The target is the ribosomal protein L7/L12 C-terminal domain-containing protein.

Target sequence: MKKESKRYITSMILHTGHLYANMLALNKILGMPISVAKAIARSKPSEEVQLCPYFEIQSKSSTDDIKAELDEYEIEIKVINQ

Starting antibody Fv: VH: QVQLVQSGAEVKKPGASVKVSCKASGYTFTEFDVNWMRQAPGQGLEWMGWIFSVFNFKTYADKFQGRVTFTLDTSISTAYMELSRLRSDDTAVYYCARTDFDEIDRIEVYWGQGTLVTVSS VL: DVVMTQSPLSLPVTLGQPASISCRSSQSLKYRRGKSVLHWYLQKPGQSPQLLIYLESLRASGVPDRFSGSGSGTDFTLKISRVEAEDVGVYYCMQEYSQSETFGQGTKLEIK

Structure prediction before any mutation:
């Protein structure tokens, strides 16, 4: 019997330096705690941020839908299944 | 309730290093970032950078890159700022500070009392 | 880096009169319609800075309503409707819009 895989975000790119907009988007779309979202949102624009440890996606939305919502804020993510 | 208490004043010679401590109480230390600022005598405020325990995130302002190191000791809720290769123009009061966010638009900032570092020959 | 420019740098005011301090940023600080990530601090003589106004116009806890903030994405104003002796000190605007913080040069308010 195969286990249902979990989805993890391994890295992000935030193309804008808009701290508050990015922080709120990460919190709302991913359920990321505000303090964690703020820390990521302080990264340099267009620089890839590695998440260590990986961030588990808890949303029931598909990966494509999540990527589409984040794309409205010019936020890119890399996702793996494990 | 929230308090940030810094280590005492220091006198240093040029070329030395200084390490300022900032002990936090009244909140869960690992849930918030720590910012470091300084203020030279008679001058304005200058941001030095920040540190956060999750993901081992830290950023140093460009001016201090290569001379400043931020560290945390979460077991005693204490942040540290170490500035190396001191010059006389590093004489300043150094501050630690914490930002408090709620869901939408509330920011509360709590500052330490400041630590005077004097660099003289 | 975002450059913050305050004016005036020195502001002598008669007790009971209004005061106004301007702050300009080198780029827009707007993150939502009608909201900018621009804060105002007061540093009273011999004290650590204290937050007065955050996110352009919101008063911090315990700040009297004679203090108000307004602005647009690049031009911001702090107003004191009626200056009291306890308002003496240096006022700083500060942006937290970008990944690094920058302060204005400060405006020293004093009673003439």
């Amino acid at each position: 019997m195969k286990k249902e895989s979990k989805r993890y975000i391994t890295s992000m790119i935030l193309h804008t330096g808009h701290l508050y907009a990015n922080m709120l988007a990460l919190n709302k779309i991913l359920g990321m705690p505000i303090s964690v979202a703020k820390a990521i949102a302080r990264s340099k624009p267009s620089e890839e941020v590695q998440l260590c440890p990986y961030f588990e996606i808890q949303s029931k939305s598909s990966t494509d839908d999540i990527k589409a919502e984040l794309d409205e804020y010019e936020i890119e993510i890399k996702v793996i299944n494990q | 309730q929230v308090q940030l208490v810094q280590s005492g004043a220091e006198v240093k010679k040029p070329g030395a290093s200084v390490k300022v401590s900032c002990k936090a109480s009244g909140y869960t230390f690992t849930e918030f970032d720590v910012n470091w600022m300084r203020q030279a005598p008679g001058q304005g405020l200058e941001w030095m950078g920040w540190i956060f325990s999750v993901f081992n995130f830290k950023t140093y302002a460009d001016k201090f890159q290569g001379r400043v190191t931020f560290t945390l000791d979460t077991s005693i809720s204490t942040a540290y700022m170490e500035l190396s290769r001191l010059r006389s123009d590093d004489t300043a009061v150094y501050y630690c500070a914490r930002t408090d966010f709620d869901e939408i638009d509330r920011i509360e900032v709590y500052w330490g009392q400041g630590t005077l570092v004097t660099v003289s020959s | 880096d975002v450059v913050m420019t305050q004016s005036p740098l020195s502001l002598p005011v008669t007790l009971g009169q209004p005061a106004s301090i301007s702050c300009r940023s080198s780029q827009s600080l707007k993150y939502r319609r009608g909201k900018s990530v621009l804060h105002w601090y007061l540093q009273k003589p011999g004290q650590s800075p204290q937050l007065l106004i955050y996110l352009e116009s919101l008063r911090a806890s315990g700040v009297p309503d004679r203090f108000s903030g307004s602005g647009s994405g690049t031009d911001f104003t702090l107003k004191i409707s009626r200056v009291e002796a306890e308002d003496v000190g240096v006022y700083y605007c500060m942006q937290e819009y970008s990944q690094s913080e920058t302060f204005g040069q400060g405006t020293k308010l004093e009673i003439k």

All structures and binding effects described here are computed, and none has been measured.

## Mutant 1: H:N35->G and L:Q99->Y

H: and L: mark the antibody's heavy and light chains, each numbered sequentially; unprefixed residues are the target's. H:N35 in CDR-H1 only grazes R42, while L:Q99 in CDR-L3 rests against it. In the prediction, the double change seems to help a great deal, and it becomes the running best.

H:G35 has no lasting contact. L:Y99 lies against G17, R42, K44 and P45 and forms a backbone hydrogen bond with G17. H:T59 and H:Y60 also engage the R42 to K44 stretch. The ring's wider coverage is a plausible reason, but neither swap is tested alone.

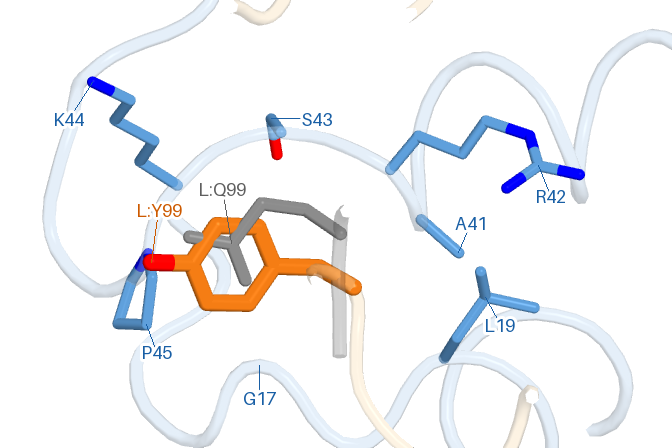
L:Q99->Y near G17, R42, K44 and P45, with the old side chain gray, the new one orange and target residues blue. Only one of the repeated predictions is pictured each time, with dashes for its possible hydrogen bonds; the discussion ignores those that don't recur across predictions.

## Mutant 2: H:E108->F

H:E108 in CDR-H3 makes no stable contact with the target. When evaluated, this mutant is predicted to bind more weakly than the running best.

The phenylalanine finds no partner either, and H:F52 picks up S35, so the contacts don't explain the loss. The glutamate stays.

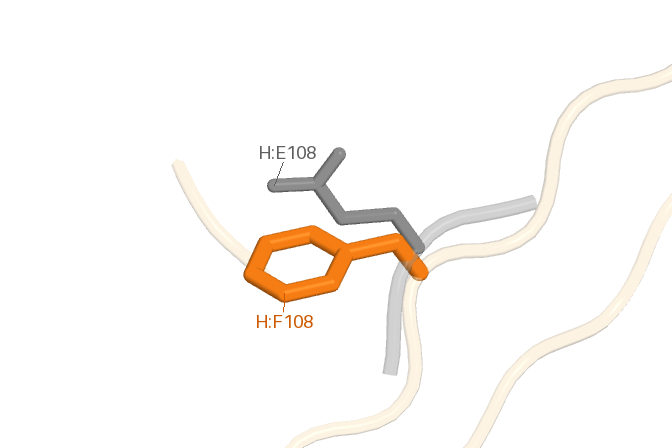
H:E108->F, with no target residue near enough to draw.

## Mutant 3: H:F101->G and L:E96->N

H:F101 in CDR-H3 sits against Y20, M23, I34 and K38, and L:E96 in CDR-L3 forms salt bridges with K38 and R42. The pair is worth a look, because predicted binding hardly moves. It is not kept.

The ring contacts and both bridges disappear. However, the H:G101 backbone hydrogen-bonds to K38, H:D102 to S35, and the L:Y97 backbone to Y20. Glycine may let CDR-H3 settle differently and recover what is lost.

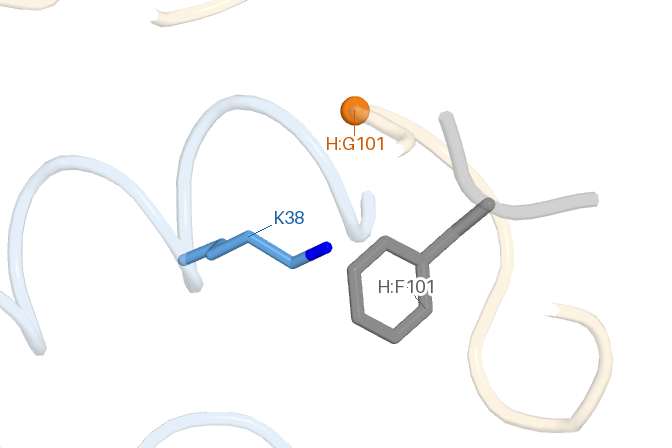
H:F101->G beside K38, with the old binder laid onto the new pose.

## Mutant 4: L:L55->S and L:E96->K

L:L55 in CDR-L2 touches Y20, and L:E96 pairs with K38 and R42. This change seems to hurt predicted binding badly, and it is dropped.

No reliable bound structure emerges, so there are no new contacts to read. A lysine facing two basic residues probably repels them, and serine offers Y20 less surface, but their shares can't be separated.

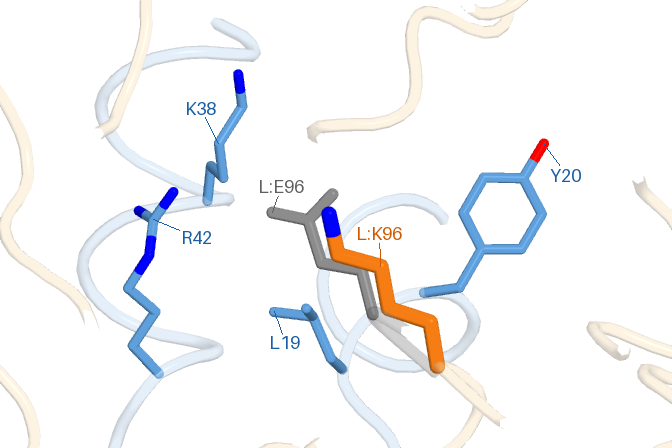
L:E96->K with L19, Y20, K38 and R42.

## Mutant 5: L:L55->D and L:Y99->E

These swaps replace the leucine beside Y20 and the tyrosine spanning G17, R42, K44 and P45. On evaluation, this binder is expected to bind far more weakly than the running best.

Its placement on the target is uncertain. Both swaps trade a packing surface for a carboxylate, which is costly to bury, and nearby basic residues may not repay that cost.

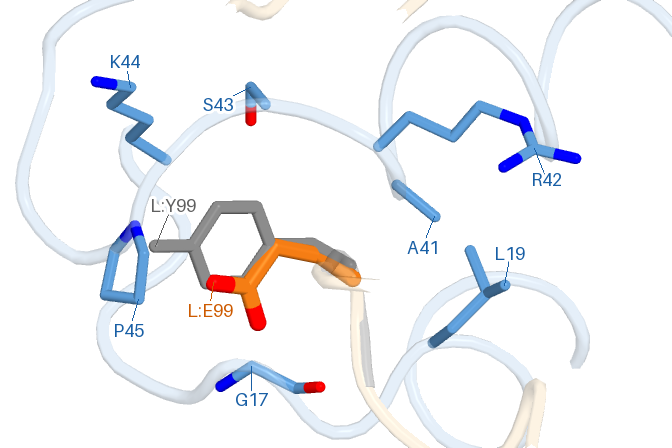
L:Y99->E with G17, R42, K44 and P45.

## Mutant 6: L:E101->W

L:E101 in CDR-L3 makes a salt bridge with R42. The swap deserves a look, because it leaves computed binding about where it was.

Tryptophan only brushes R42. This bridge appears dispensable, perhaps because L:E96 also pairs with that arginine. The running best is unchanged.

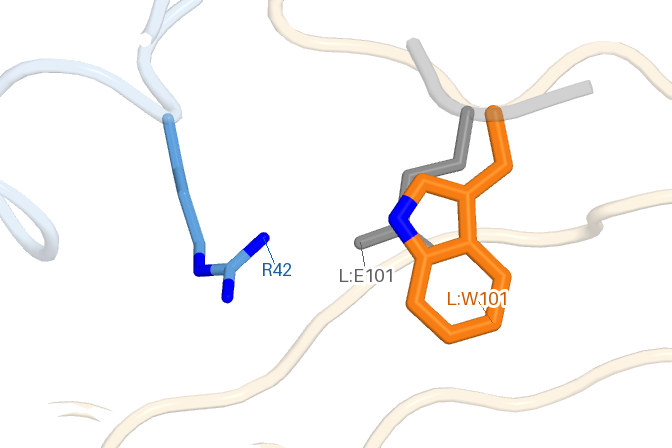
L:E101->W next to R42.

## Mutant 7: L:Y31->R and L:Y99->R

L:Y31 in CDR-L1 leans on Y20 and L24, while L:Y99 covers G17, R42, K44 and P45. The change seems to hurt severely in the model and is discarded.

The binder shifts, bringing L:R31 against H18, A21 and Y73. L:R99 keeps only K44 and P45, and H:T59 and H:Y60 lose their hold. Extra positive charge likely suits this basic site poorly, though losing either ring could also matter.

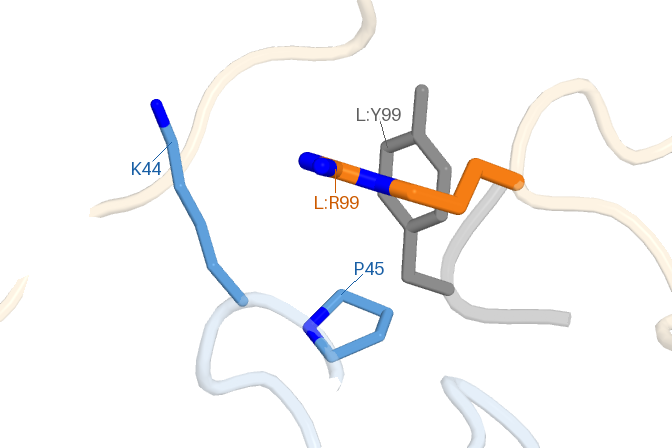
L:Y99->R near K44 and P45, with the old binder laid onto the new pose.

## Mutant 8: L:Y97->A and L:Y99->F

L:Y97 in CDR-L3 lies against H18, hydrogen-bonds to it, and pairs backbones with L19. L:Y99 reaches from G17 to P45 and its neighbours. Evaluated together, the swaps give weaker predicted binding than the running best.

Both backbone bonds survive, and L:F99 covers R42 through P45, but alanine gives up H18. That loss is a likely cause, although the missing hydroxyl at L:99 may contribute.

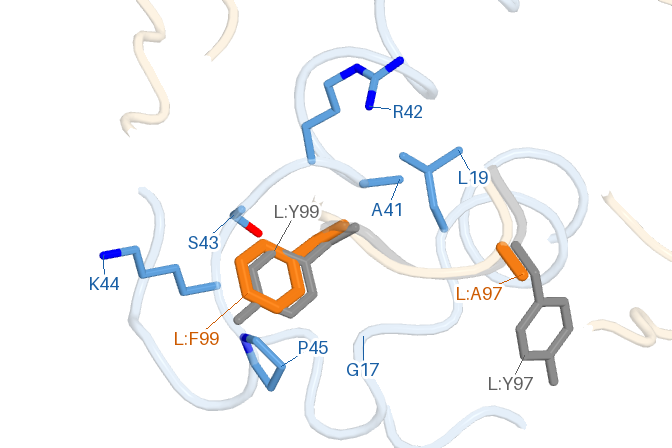
L:Y97->A and L:Y99->F with G17, L19 and A41 through P45.

## Mutant 9: L:E96->N

Here the glutamate bridging K38 and R42 is replaced on its own. The swap is worth examining, because it impairs predicted binding. It is not kept.

Asparagine makes neither bridge and only skims L19 and Y20, suggesting that the charge is useful. Since mutant 3 holds level with this same swap, H:F101->G apparently compensates there.

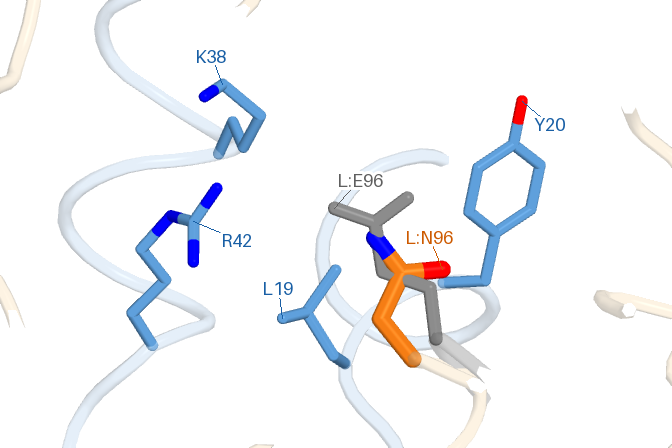
L:E96->N with L19, Y20, K38 and R42.

## Mutant 10: H:F101->I

The H:F101 ring contacts Y20, M23, I34 and K38. Changing it to isoleucine seems to hurt modelled binding, so phenylalanine stays.

In a shifted pose, isoleucine meets M23, L24, N27 and I34, while H:T59 loses R42 and K44 and H:F57 loses I40. Glycine is tolerated in mutant 3, so ring loss alone is an incomplete explanation. A branched side chain may fit poorly while also preventing the adjustment that glycine allows.

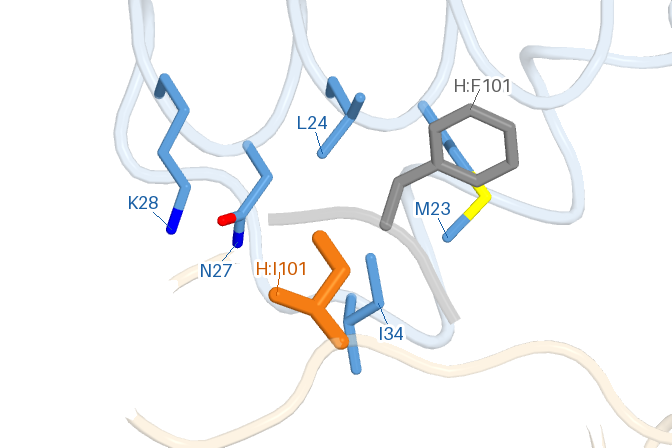
H:F101->I among M23, L24, N27 and I34, with the old binder laid onto the new pose.

## Mutant 11: L:Y97->A and L:Y99->K

L:Y97 holds H18 and L19, and L:Y99 sits against G17, R42, K44 and P45. Once evaluated, this binder has much weaker predicted binding than the running best.

The model cannot place it with confidence. Mutant 8 has the same alanine and suffers less, which points to lysine being worse than phenylalanine at L:99, probably because it puts positive charge beside R42 and K44 and lacks a ring.

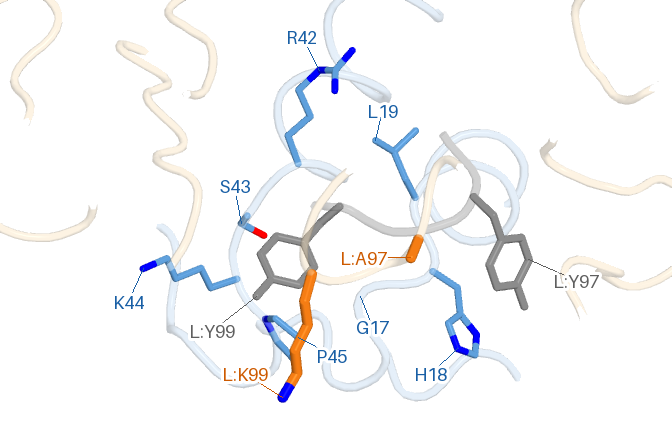
L:Y97->A and L:Y99->K near H18, R42 and K44, with the mutant laid onto the earlier design's pose.

## Mutant 12: H:T59->D and L:S98->I

H:T59 in CDR-H2 hydrogen-bonds to the R42 backbone and touches K44. L:S98 in CDR-L3 has only glancing contact with G17 and L19. This pair is worth a look, because it weakens computed binding. Neither swap is carried forward.

H:D59 gains a salt bridge with K44, and L:I98 adds little contact. Meanwhile, the H:Q65 hydrogen bond to K44 and the L:E96 bridge to R42 vanish. The new bridge may cost more than it brings, though either swap could be responsible.

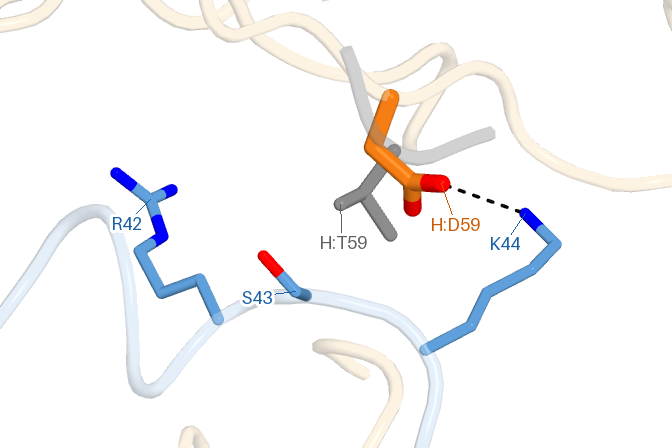
H:T59->D beside R42, S43 and K44.

## Mutant 13: H:F57->V

H:F57 in CDR-H2 covers A39, I40, V49 and L51. The change seems to do essentially nothing to predicted binding, and the running best stands.

Valine makes only faint contact with A39, S43 and V49. Despite its spread of contacts, the large ring appears to be optional.

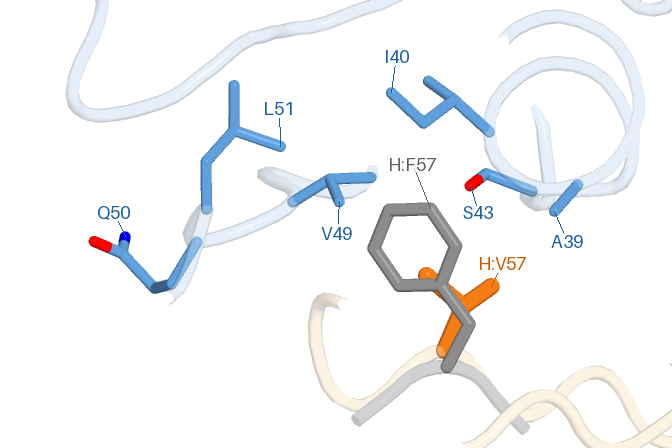
H:F57->V with A39, I40, S43, V49 and L51.

## Mutant 14: L:Y97->R

L:Y97 rests on H18 and hydrogen-bonds to both H18 and the L19 backbone. Evaluated with arginine there, the binder is expected to bind more weakly than the running best.

Arginine keeps all of those interactions, so contacts alone don't account for the result. Its flexibility or positive charge may be the cost.

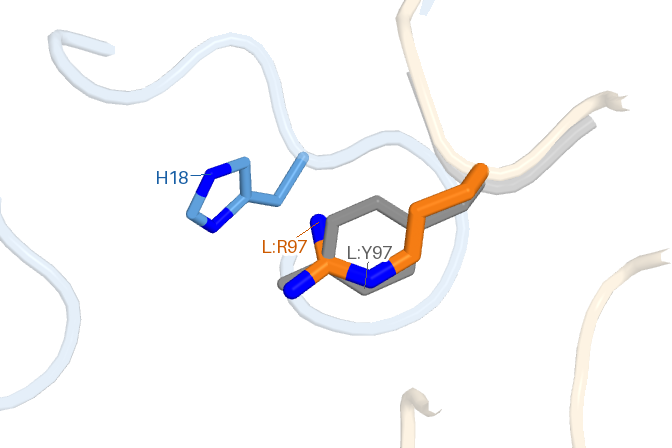
L:Y97->R against H18.

## Mutant 15: H:T99->D

H:T99 in CDR-H3 scarcely reaches K38. The swap merits a look, because it improves predicted binding, and it becomes the running best.

Aspartate forms salt bridges with both K38 and R42. Elsewhere, H:I104 gains M23, H:F57 gains S43 and L:E96 gains Y20. The likely benefit is an acid placed within reach of two basic side chains, at a position with little contact to lose.

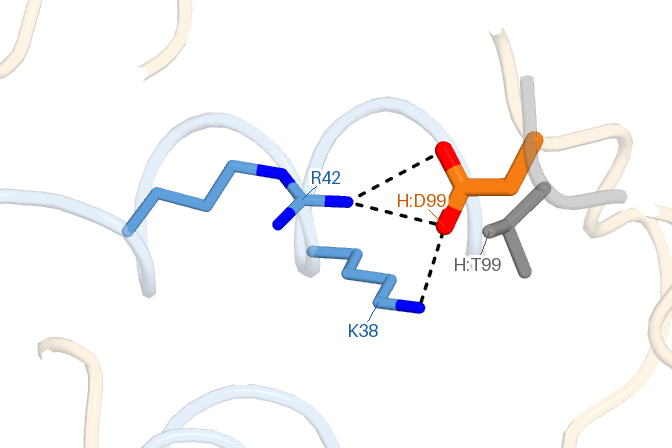
H:T99->D with K38 and R42.

## Mutant 16: H:E108->F and L:Y31->F

H:E108 still has no regular target partner, and L:Y31 now touches Y20. The change seems to hurt predicted binding greatly and is rejected.

H:F108 stays unengaged, L:F31 contacts Y20 and L24, and H:I104 loses M23. These small differences hardly explain so large a drop. H:E108->F is already unfavorable in mutant 2, so the lost tyrosine hydroxyl can't simply be given the blame.

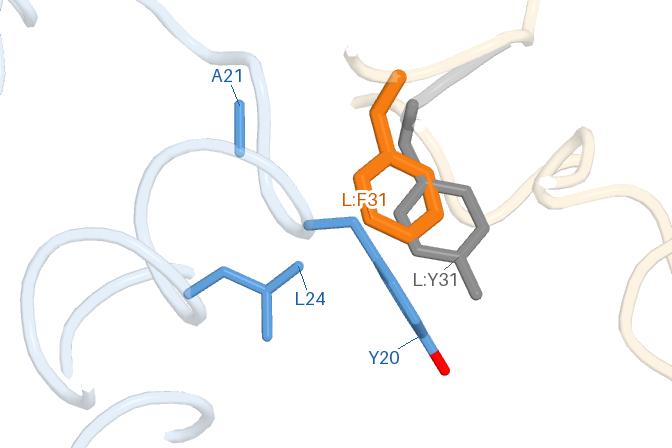
L:Y31->F near Y20, A21 and L24.

## Mutant 17: L:E96->G

In the running best, L:E96 lies against Y20 and bridges to K38. On evaluation, the glycine mutant is predicted to bind more weakly, so glutamate stays.

Glycine hardly reaches L19 and Y20. Contacts appear elsewhere with S35, V36 and A21, but H:T59 and H:Y60 let go of the R42 to K44 stretch. The glutamate seems useful even with H:D99 present, possibly by steadying the binder's position as well as pairing charges.

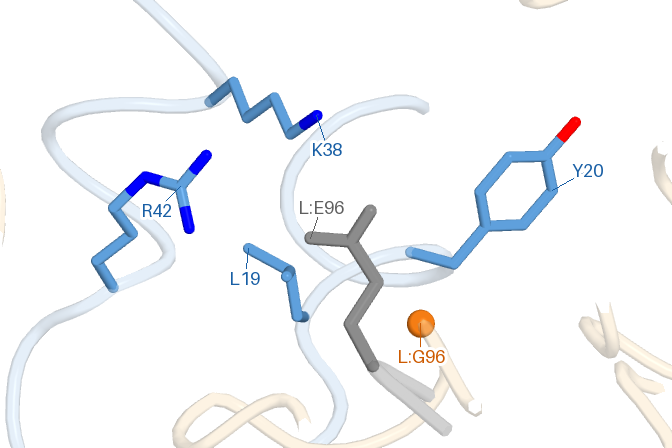
L:E96->G with L19, Y20, K38 and R42.

## Mutant 18: H:F55->Y and H:F57->L

In CDR-H2, H:F55 covers V36, I40, L51 and C52, and H:F57 now meets R42, S43 and V49. The pair is worth a look, because it doesn't appreciably move predicted binding. It is not adopted.

H:Y55 keeps the same patch and adds P53, while H:L57 settles on A39 and I40. This largely hydrophobic surface appears to accept several side-chain shapes.

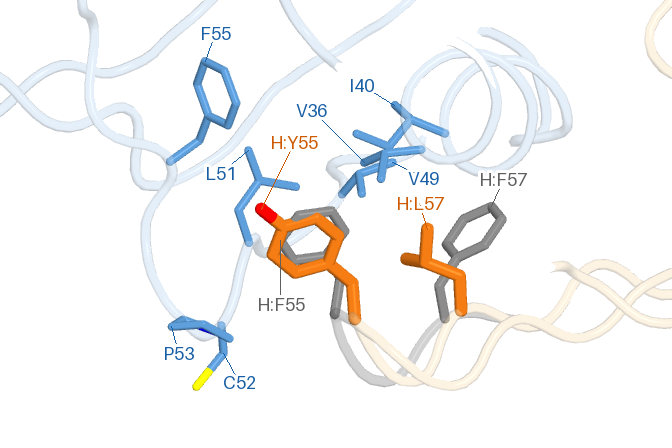
H:F55->Y and H:F57->L with V36, I40, V49, L51, C52 and P53.

## What this target wants

The overall best is mutant 15, which carries H:N35->G, L:Q99->Y and H:T99->D. It has a confidently modelled interface and is predicted to bind far more strongly than the starting design.

Final sequence: VH: QVQLVQSGAEVKKPGASVKVSCKASGYTFTEFDVGWMRQAPGQGLEWMGWIFSVFNFKTYADKFQGRVTFTLDTSISTAYMELSRLRSDDTAVYYCARDDFDEIDRIEVYWGQGTLVTVSS VL: DVVMTQSPLSLPVTLGQPASISCRSSQSLKYRRGKSVLHWYLQKPGQSPQLLIYLESLRASGVPDRFSGSGSGTDFTLKISRVEAEDVGVYYCMQEYSYSETFGQGTKLEIK

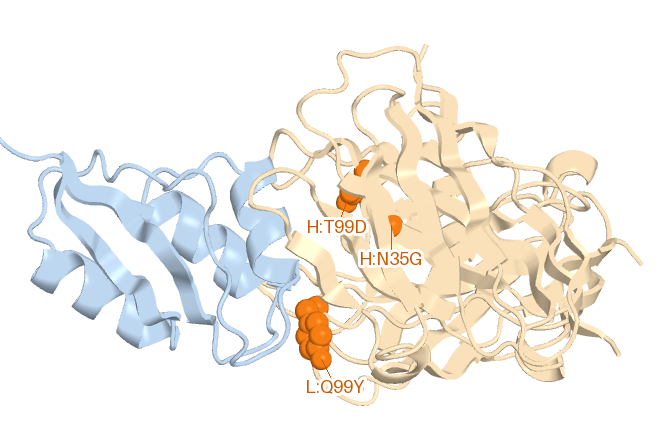
The final complex, with the target pale blue, the binder pale orange and side chains that differ from the start as orange spheres.

The predictions favor acids facing K38 and R42, specifically aspartate at H:99 and glutamate at L:96. Placement matters: the bridge from L:E101 is expendable, and the mutants that add acids at H:59, or at L:55 and L:99, fare worse.

They also favor aromatic residues in CDR-L3, with L:Y97 against H18 and L:Y99 across G17, R42, K44 and P45, the latter introduced together with H:G35. Around Y20, the best design keeps H:F101, L:Y31 and L:L55, although the last two are only tested in double swaps. The patch around V36, I40 and L51 seems more forgiving, accepting phenylalanine or tyrosine at H:55 and smaller hydrophobic residues at H:57.

The predictions argue against new positive charges in CDR-L3, isoleucine at H:101, and removing L:E96 without compensation. They also disfavor phenylalanine at H:108, even though that position makes no lasting contact with the target.